# Tuning a nanobody against a Flavobacteriia phosphatase

The target was a protein-tyrosine-phosphatase from Flavobacteriia.

Target sequence: MFFFSKSVYLIDFLDGITDIHNHILPGIDDGSPDIDTTLDMIRAMKSLGLKNCIATPHTMEDYYGNDQSKIKLVFNNTISELEATDGRGFIVSTASEYMMDSKLEQIVENNDYLCIHKNYLLTELSYFQRPDNLEELVFKMCQKGLVPILAHPERYRYIKSVDSFQDLKSRGFELQLNLLSLSKHYGEQAFQKSKLLLENGMYDCLGTDAHKVLHLEKIKEIKIKEKLTPQIKKLVENHKLRFSI

Starting nanobody: QVQLQESGGGLVQPGGSLRLSCAASGFTLGDYAMSWVRQAPGEGREWVSYIGPRGISTYYADSVKGRFTIARDNVKNTLYLLMDSLKSDDTAVYYCARPVYPFAGPDDEDGYDVWGQGTQVTVSS

The predicted pose of the binder on its target:
């Protein structure tokens, strides 16, 4: 027996929120290459209904050896270049997306981190393997009063069950949905896992993880089953409680 | 032409050691992460190890952790797998492969865009 299910656009729920995960700063990582692309991404984010964003370029020991000073310099230059454009004021601050590697261990030890807002620290894992130091590093972050956010938990193939995600949350992680996972951009397994986590109320916040205009265009076209509306609304409420900027 | 060529396989007794090499041509190895993947007779492919472009990040499958060491020499454009304490279960064809980072994990079928031809390692008493 077939039932017709109504679908709604995901972007119908995104109006007025702050994007806390993106690669919009020009020339600093695998995201935007230049200021013109950054401005095009701002315009695309506005078309999704987003109010503003916090920039989160990669910091990864083996790939992107960014530090606080470099990130802030690129941010300050970017907001200066945007001042005379319709992008003025859209990027409100900068943080980083920190790979859970030995460089982040040193950054935490030295209090040399950039939080998204208040004490929230955006982190990611290797897609190849769970880091050996995960529990120790999360413990240290929590001792310092930080709240680690695990970006795109649905993308790690080695984290399979709701119970495993609940264990991560019990250690102090908050979970951030990558909106592109709902478009199948990252494949069927990430899509199904994002639905599972959403259905179980596991997510605490959301982000675009946008690297280019095409990513934002894909988000604009995402449709979700209308029956998931309560879970999406709850996620947006959780997000706004954390990041009303 | 972008190519990977493995060498250094062979027959070895249990408990022995072997060093695999993977020569890259047509691209700069130091710009890419690299993996070793193996395939035992009648089995699917099994990811073995990963090394980041600068050699700082390394990861190992549980089955080889503590026994195998991945290394790279970016000046020679060559990847290595140093295998110690070999077991009969390590018998396989070993491939070096270039991951499509950041979109792929070790089990993703489309996760590698360049493969070598493989080198046979046989551990037999």
């Amino acid at each position: 027996m077939f039932f017709f299910s109504k679908s709604v656009y995901l972007i119908d729920f995104l109006d007025g929120i702050t994007d806390i995960h993106n690669h919009i700063l020009p020339g600093i990582d695998d995201g935007s290459p230049d200021i013109d692309t950054t401005l095009d991404m701002i315009r695309a984010m506005k078309s999704l209904g987003l109010k503003n964003c916090i920039a989160t370029p990669h910091t990864m020991e083996d790939y992107y050896g960014n530090d606080q000073s470099k990130i802030k310099l690129v941010f300050n230059n970017t907001i200066s270049e945007l001042e005379a454009t319709d992008g003025r004021g859209f990027i409100v601050s900068t943080a980083s997306e920190y790979m859970m590697d030995s460089k982040l261990e040193q950054i935490v030890e030295n209090n040399d981190y950039l939080c998204i807002h208040k004490n929230y620290l955006l982190t990611e894992l290797s897609y190849f393997q769970r880091p050996d130091n995960l529990e120790e590093l999360v413990f240290k972050m929590c001792q310092k009063g930080l709240v680690p956010i695990l970006a795109h938990p649905e993308r790690y193939r080695y984290i399979k069950s709701v119970d495993s995600f609940q264990d991560l949350k019990s250690r102090g992680f908050e979970l951030q949905l990558n909106l592109l996972s709902l478009s199948k951009h990252y494949g069927e397994q990430a899509f199904q896992k994002s639905k599972l986590l959403l259905e179980n109320g596991m997510y605490d916040c959301l982000g675009t993880d946008a690297h280019k205009v095409l990513h934002l265009e894909k988000i604009k076209e995402i449709k979700i089953k209308e029956k998931l509306t309560p879970q999406i609304k709850k996620l947006v409420e959780n997000h706004k409680l954390r990041f009303s900027i | 032409q972008v190519q990977l060529q493995e060498s250094g396989g062979g027959l070895v007794q249990p408990g022995g050691s072997l060093r695999l090499s993977c020569a890259a041509s047509g691209f700069t190895l130091g710009d890419y992460a690299m993996s070793w993947v193996r395939q035992a007779p009648g089995e699917g492919r099994e990811w073995v190890s990963y090394i980041g472009p600068r050699g700082i990040s390394t990861y190992y499958a549980d089955s080889v952790k503590g026994r195998f060491t991945i290394a790279r020499d970016n000046v020679k454009n060559t990847l290595y797998l140093l295998m110690d304490s070999l077991k009969s279960d390590d018998t396989a064809v070993y491939y070096c492969a270039r991951p499509v980072y950041p979109f792929a994990g070790p089990d993703d079928e489309d996760g590698y865009d360049v493969w070598g031809q493989g080198t046979q390692v046989t551990v037999s008493s």

All structures and binding outcomes here were computed, and none came from an experiment.

## CDR3 and the neighboring CDR2 loop

The first mutant put glutamate in place of the nanobody's Asp107, a CDR3 residue that grazed target Arg157. This had essentially no effect on predicted binding, so the starting design remained the parent. Glu107 rested against the arginine, but with the charge unchanged, its extra reach apparently added little.

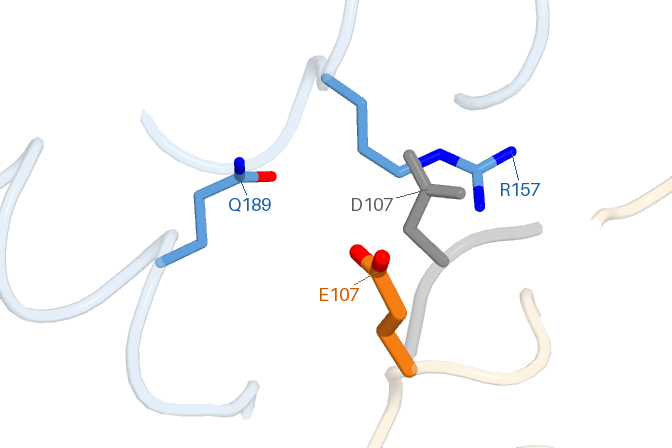
Glutamate (orange) in place of Asp107 (gray, overlaid on the new pose), with target Arg157 and Gln189 in blue. Each close-up shows one of several predicted models, with close polar atoms joined by dashes; only those that persist from model to model count as bonds in the text.

Next came tyrosine in place of Pro53 in CDR2 and isoleucine in place of Pro106 in CDR3. Pro53 had touched target Asp62 and Tyr63, and Pro106 target Phe128. For predicted binding, the pair was severely detrimental. The complex could not be modelled reliably, leaving the cause unclear.

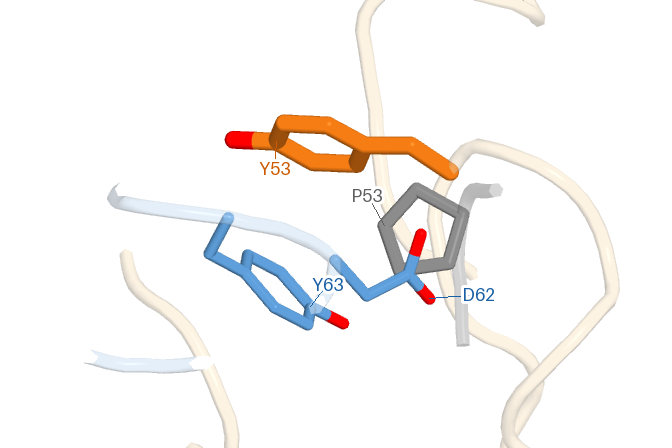
Tyrosine in place of Pro53, with target Asp62 and Tyr63.

Serine in place of Phe103 removed a CDR3 ring that only brushed target Arg155. The modelled complex seemed more tightly bound, and this mutant became the parent. Ser103 lay against target Tyr127 and made a backbone hydrogen bond to Arg155, suggesting that a smaller residue let the loop settle closer.

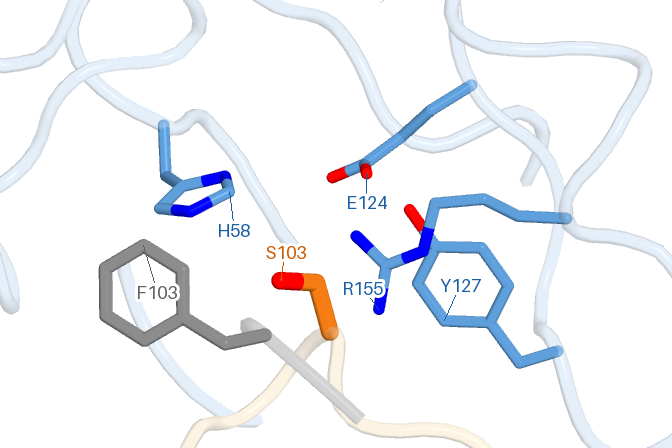
Serine in place of Phe103, with target His58, Tyr127 and Arg155.

Tyrosine in place of Ala104 enlarged a residue that skimmed target Tyr127, Phe128 and Arg155. With this mutation, binding was predicted to be enhanced, and it was carried forward. The ring reached target Tyr186, plausibly adding aromatic packing, while nanobody Pro99 and Tyr101 gained contact with target Phe128.

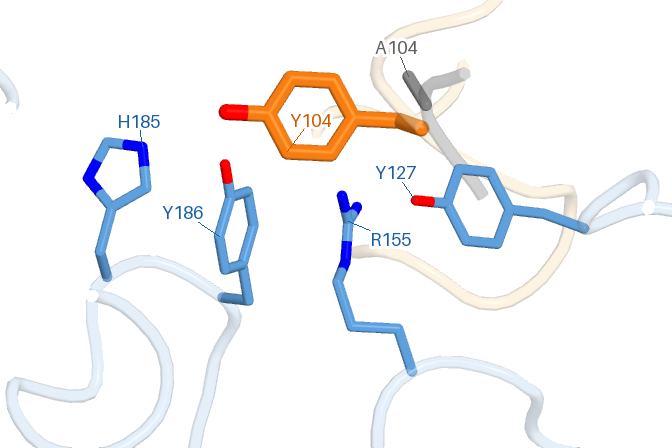
Tyrosine in place of Ala104, with target Tyr127, Arg155 and Tyr186.

Leucine went in place of Asp107, which by now leaned on target Arg157 and made a backbone hydrogen bond to it. The mutant's computed affinity decreased. Leu107 found no stable partner on the target. Since glutamate had been tolerated, a negative charge near the arginine probably mattered.

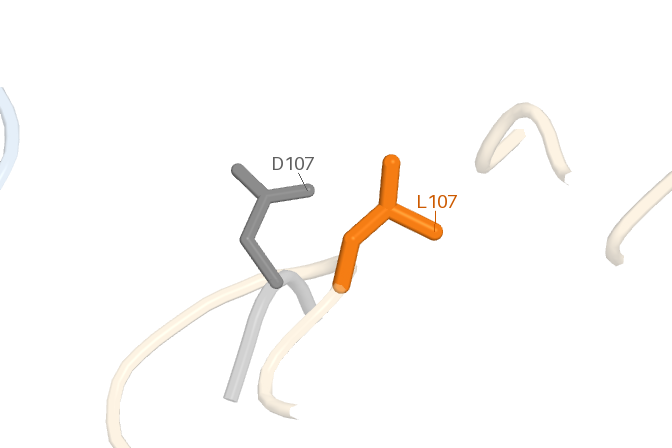
Leucine in place of Asp107, with no target residue near enough to show.

Two CDR3 mutations then came together: leucine in place of Pro99 and glycine in place of Tyr101. Both old residues touched target Phe128, and Tyr101 also met target Met60 and Tyr63, with a backbone hydrogen bond to the latter. The pair improved predicted binding and joined the parent. Leu99 kept the Phe128 contact, while Gly101 hardly reached Tyr63 and nanobody Pro102 moved against that ring. The loop may have repacked more comfortably, though neither mutation could be credited alone.

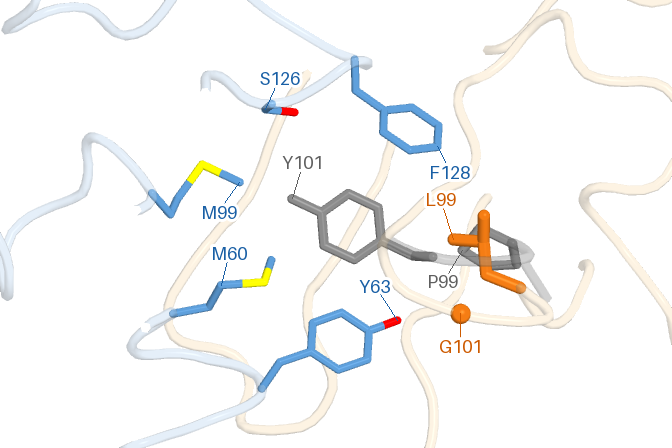
Leucine in place of Pro99 and glycine in place of Tyr101, with target Met60, Tyr63 and Phe128.

## Around target Asp62 and Tyr127

Lysine in place of Pro53 changed the CDR2 residue resting on target Asp62 and Tyr63. For binding, this was predicted to be detrimental. Lys53 still touched Tyr63 and made a backbone hydrogen bond to Asp62, but no salt bridge. Proline's rigid shape was perhaps worth more than a complementary charge.

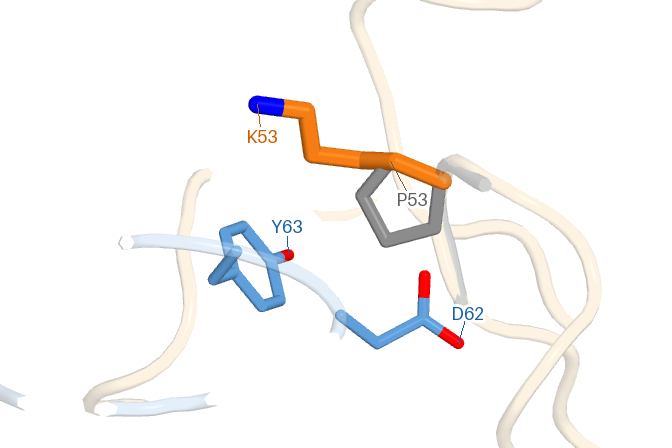
Lysine in place of Pro53, with target Asp62 and Tyr63.

Another mutant combined glycine in place of Ser57 with tyrosine in place of Gly105. Ser57 had held target Asp62 through packing and a backbone hydrogen bond, while Gly105 lightly touched target Tyr127 and Phe128. The modelled complex seemed much more loosely bound. Gly57 kept only the backbone bond, and Tyr105 met target Tyr127, Arg155 and Arg157, hydrogen-bonding to the Arg155 backbone. However, nanobody Pro102 left target Asp30 and Tyr64. A floppier CDR2 or a crowded CDR3 could have been responsible.

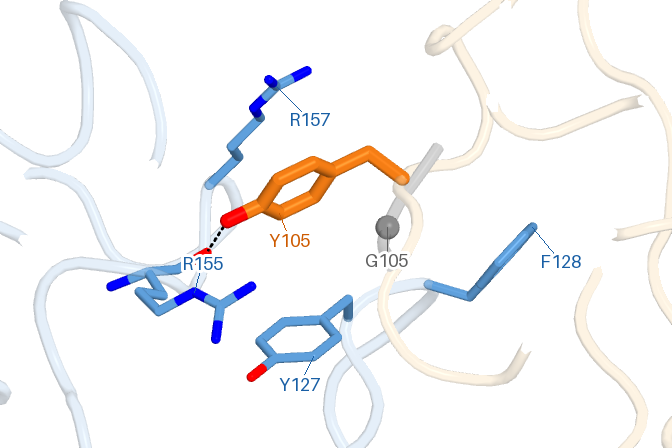
Tyrosine in place of Gly105, with target Tyr127, Phe128, Arg155 and Arg157.

Histidine in place of Gly55 added a side chain where CDR2 made a backbone hydrogen bond to target Asp62. With it, expected binding was sharply reduced. His55 touched and hydrogen-bonded to Asp62, but nanobody Arg54 lost its hold on that residue. Glycine likely allowed a turn that histidine distorted.

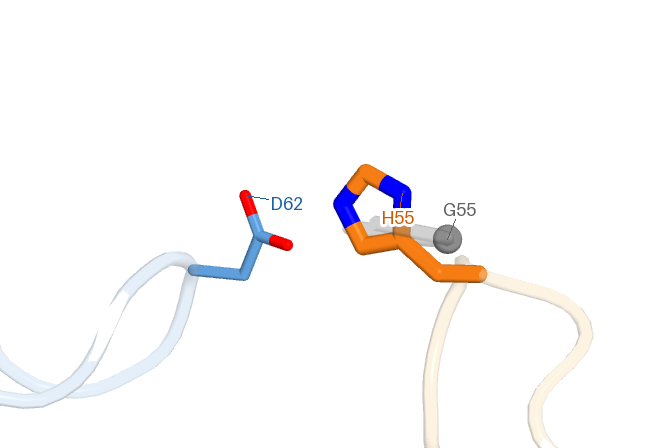
Histidine in place of Gly55, with target Asp62.

## The Asp30 and Tyr63 surfaces of the target

Glutamine went in place of Ser103, which in this parent hydrogen-bonded to target Asp30 and, through its backbone, to Arg155. The mutant's predicted affinity fell. Gln103 kept only the Arg155 bond, and nanobody Pro102 lost target Asp30 and Tyr64, as though the longer side chain had displaced the loop.

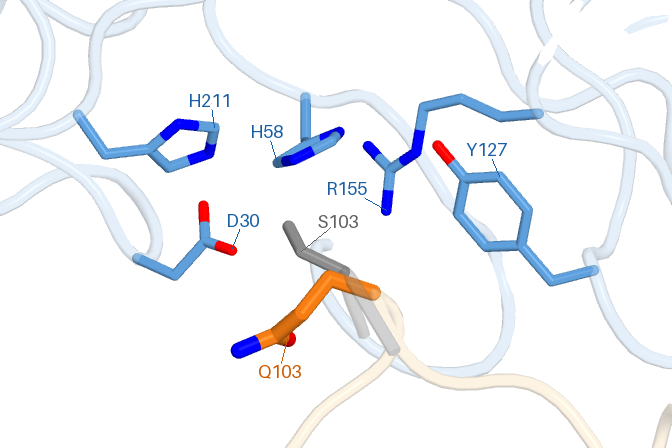
Glutamine in place of Ser103, with target Asp30, His58 and Arg155.

Alanine in place of Pro53 was paired with isoleucine in place of Gly101. The proline had sat against target Asp62 and Tyr63, while the glycine just reached Tyr63. Together they greatly weakened computed binding. Ile101 gained packing on Tyr63, but Ala53 scarcely met either partner, and nanobody Pro102 lost that tyrosine. Isoleucine may have displaced a useful contact, or alanine may have loosened CDR2.

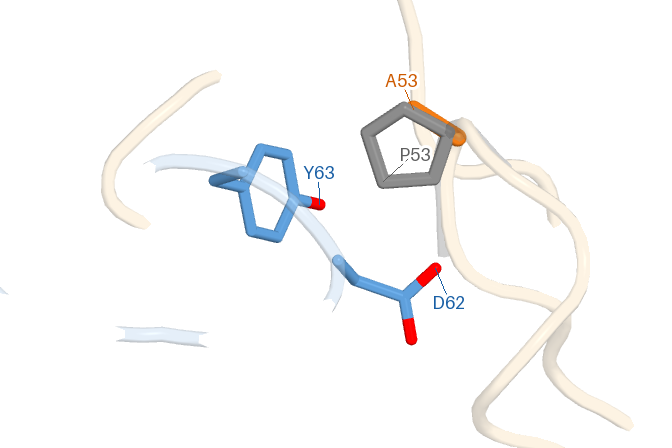
Alanine in place of Pro53, with target Asp62 and Tyr63.

Lysine in place of Ser103 brought a positive charge to the position linking target Asp30 and Arg155. For predicted binding, it was strongly detrimental. Lys103 touched target Tyr127 and kept the Arg155 backbone bond, but lost Asp30, and nanobody Pro102 again left target Asp30 and Tyr64. Repulsion from the arginine may have compounded the extra bulk.

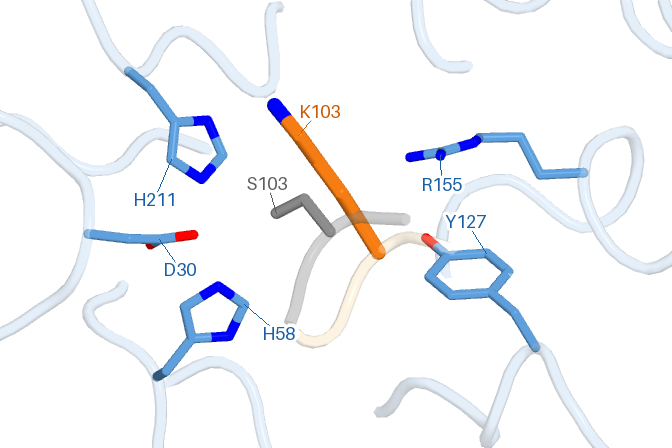
Lysine in place of Ser103, with target Asp30, Tyr127 and Arg155.

Glycine in place of Ile56 came with proline in place of Gly105. Ile56 had covered target Glu61 and Asp62, and Gly105 had grazed target Tyr127 and Phe128. The modelled complex seemed more loosely bound. Gly56 retained a backbone bond to Asp62 but no packing, while Pro105 reached target Arg157. Either the missing side chain or a stiffer CDR3 might explain the decline.

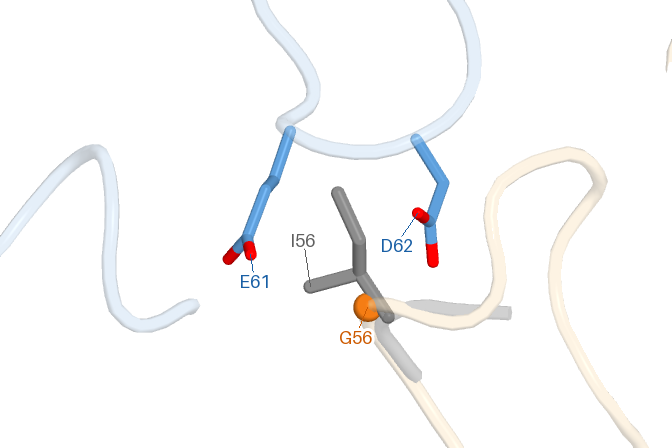
Glycine in place of Ile56, with target Glu61 and Asp62.

Histidine in place of Ser103 set a polar ring where serine bonded to target Asp30 and Arg155. With this mutation, binding was predicted to be reduced. Yet His103 kept both bonds, added one to target His58 and touched Tyr127. As with glutamine and lysine, nanobody Pro102 lost target Asp30 and Tyr64, suggesting that small size mattered more than extra hydrogen bonds.

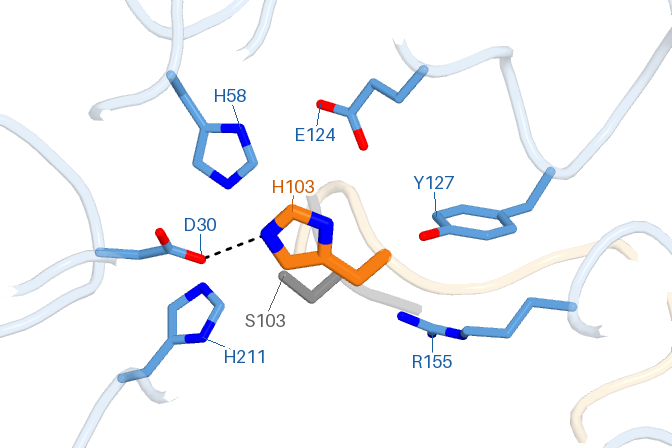
Histidine in place of Ser103, with target Asp30, His58, Tyr127 and Arg155.

## Packing at target Asp62 and Phe128

Tryptophan in place of Pro53 and asparagine in place of Ile56 changed two CDR2 residues that together spanned target Glu61, Asp62 and Tyr63. The mutant's computed affinity decreased steeply. Trp53 made only glancing contact, Asn56 made none that lasted, and nanobody Arg54 and Ser57 lost their backbone bonds to Asp62. The loop had probably lost the shape that cradled this aspartate.

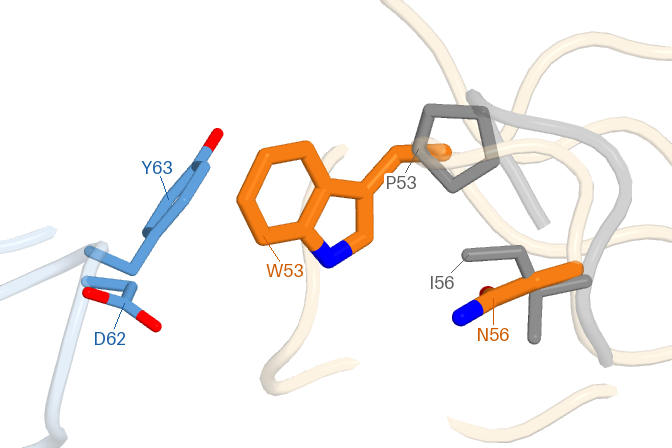
Tryptophan in place of Pro53 and asparagine in place of Ile56, with target Asp62 and Tyr63.

Phenylalanine in place of Leu99 altered a CDR3 contact with target Phe128. This greatly weakened predicted binding. Phe99 still touched Phe128, while nanobody Pro106 lost target Arg157. The ring may have been too bulky, but the contacts alone did not explain so large a drop.

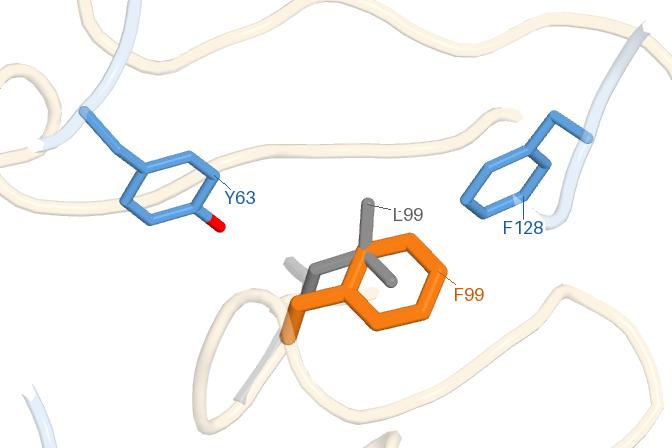
Phenylalanine in place of Leu99, with target Tyr63 and Phe128.

## The interface as a whole

The best design carried leucine in place of Pro99, glycine in place of Tyr101, serine in place of Phe103 and tyrosine in place of Ala104. It was predicted to bind far better than the start, with a confidently modelled interface.

Final nanobody: QVQLQESGGGLVQPGGSLRLSCAASGFTLGDYAMSWVRQAPGEGREWVSYIGPRGISTYYADSVKGRFTIARDNVKNTLYLLMDSLKSDDTAVYYCARLVGPSYGPDDEDGYDVWGQGTQVTVSS

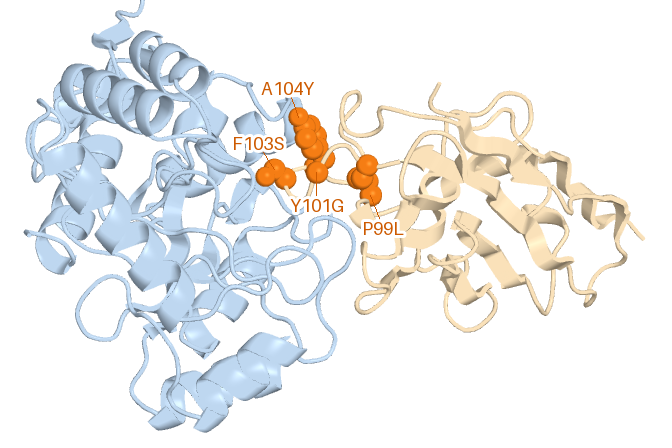
The final complex, with the target pale blue, the nanobody pale orange and side chains differing from the start as orange spheres.

The predictions favored a CDR2 that wrapped target Asp62 in backbone hydrogen bonds, with rigid proline at 53 and glycine at 55. Ile56 and Ser57 also looked worth keeping, though they were changed only in double mutants. Target Phe128 sat against a hydrophobic cluster of nanobody Trp47, Tyr50, Tyr59, Leu99 and Pro106.

In CDR3, the predictions favored leucine at 99 paired with glycine at 101, a small serine at 103 and an acidic residue at 107. They also preferred tyrosine to alanine at 104, although its contact with target Tyr186 was not evident in the final model. They disfavored phenylalanine at 99, leucine at 107 and larger residues at 55 or 103, and argued against new contacts that came at the cost of CDR2's hold on target Asp62 or Pro102's seat on target Asp30 and Tyr64.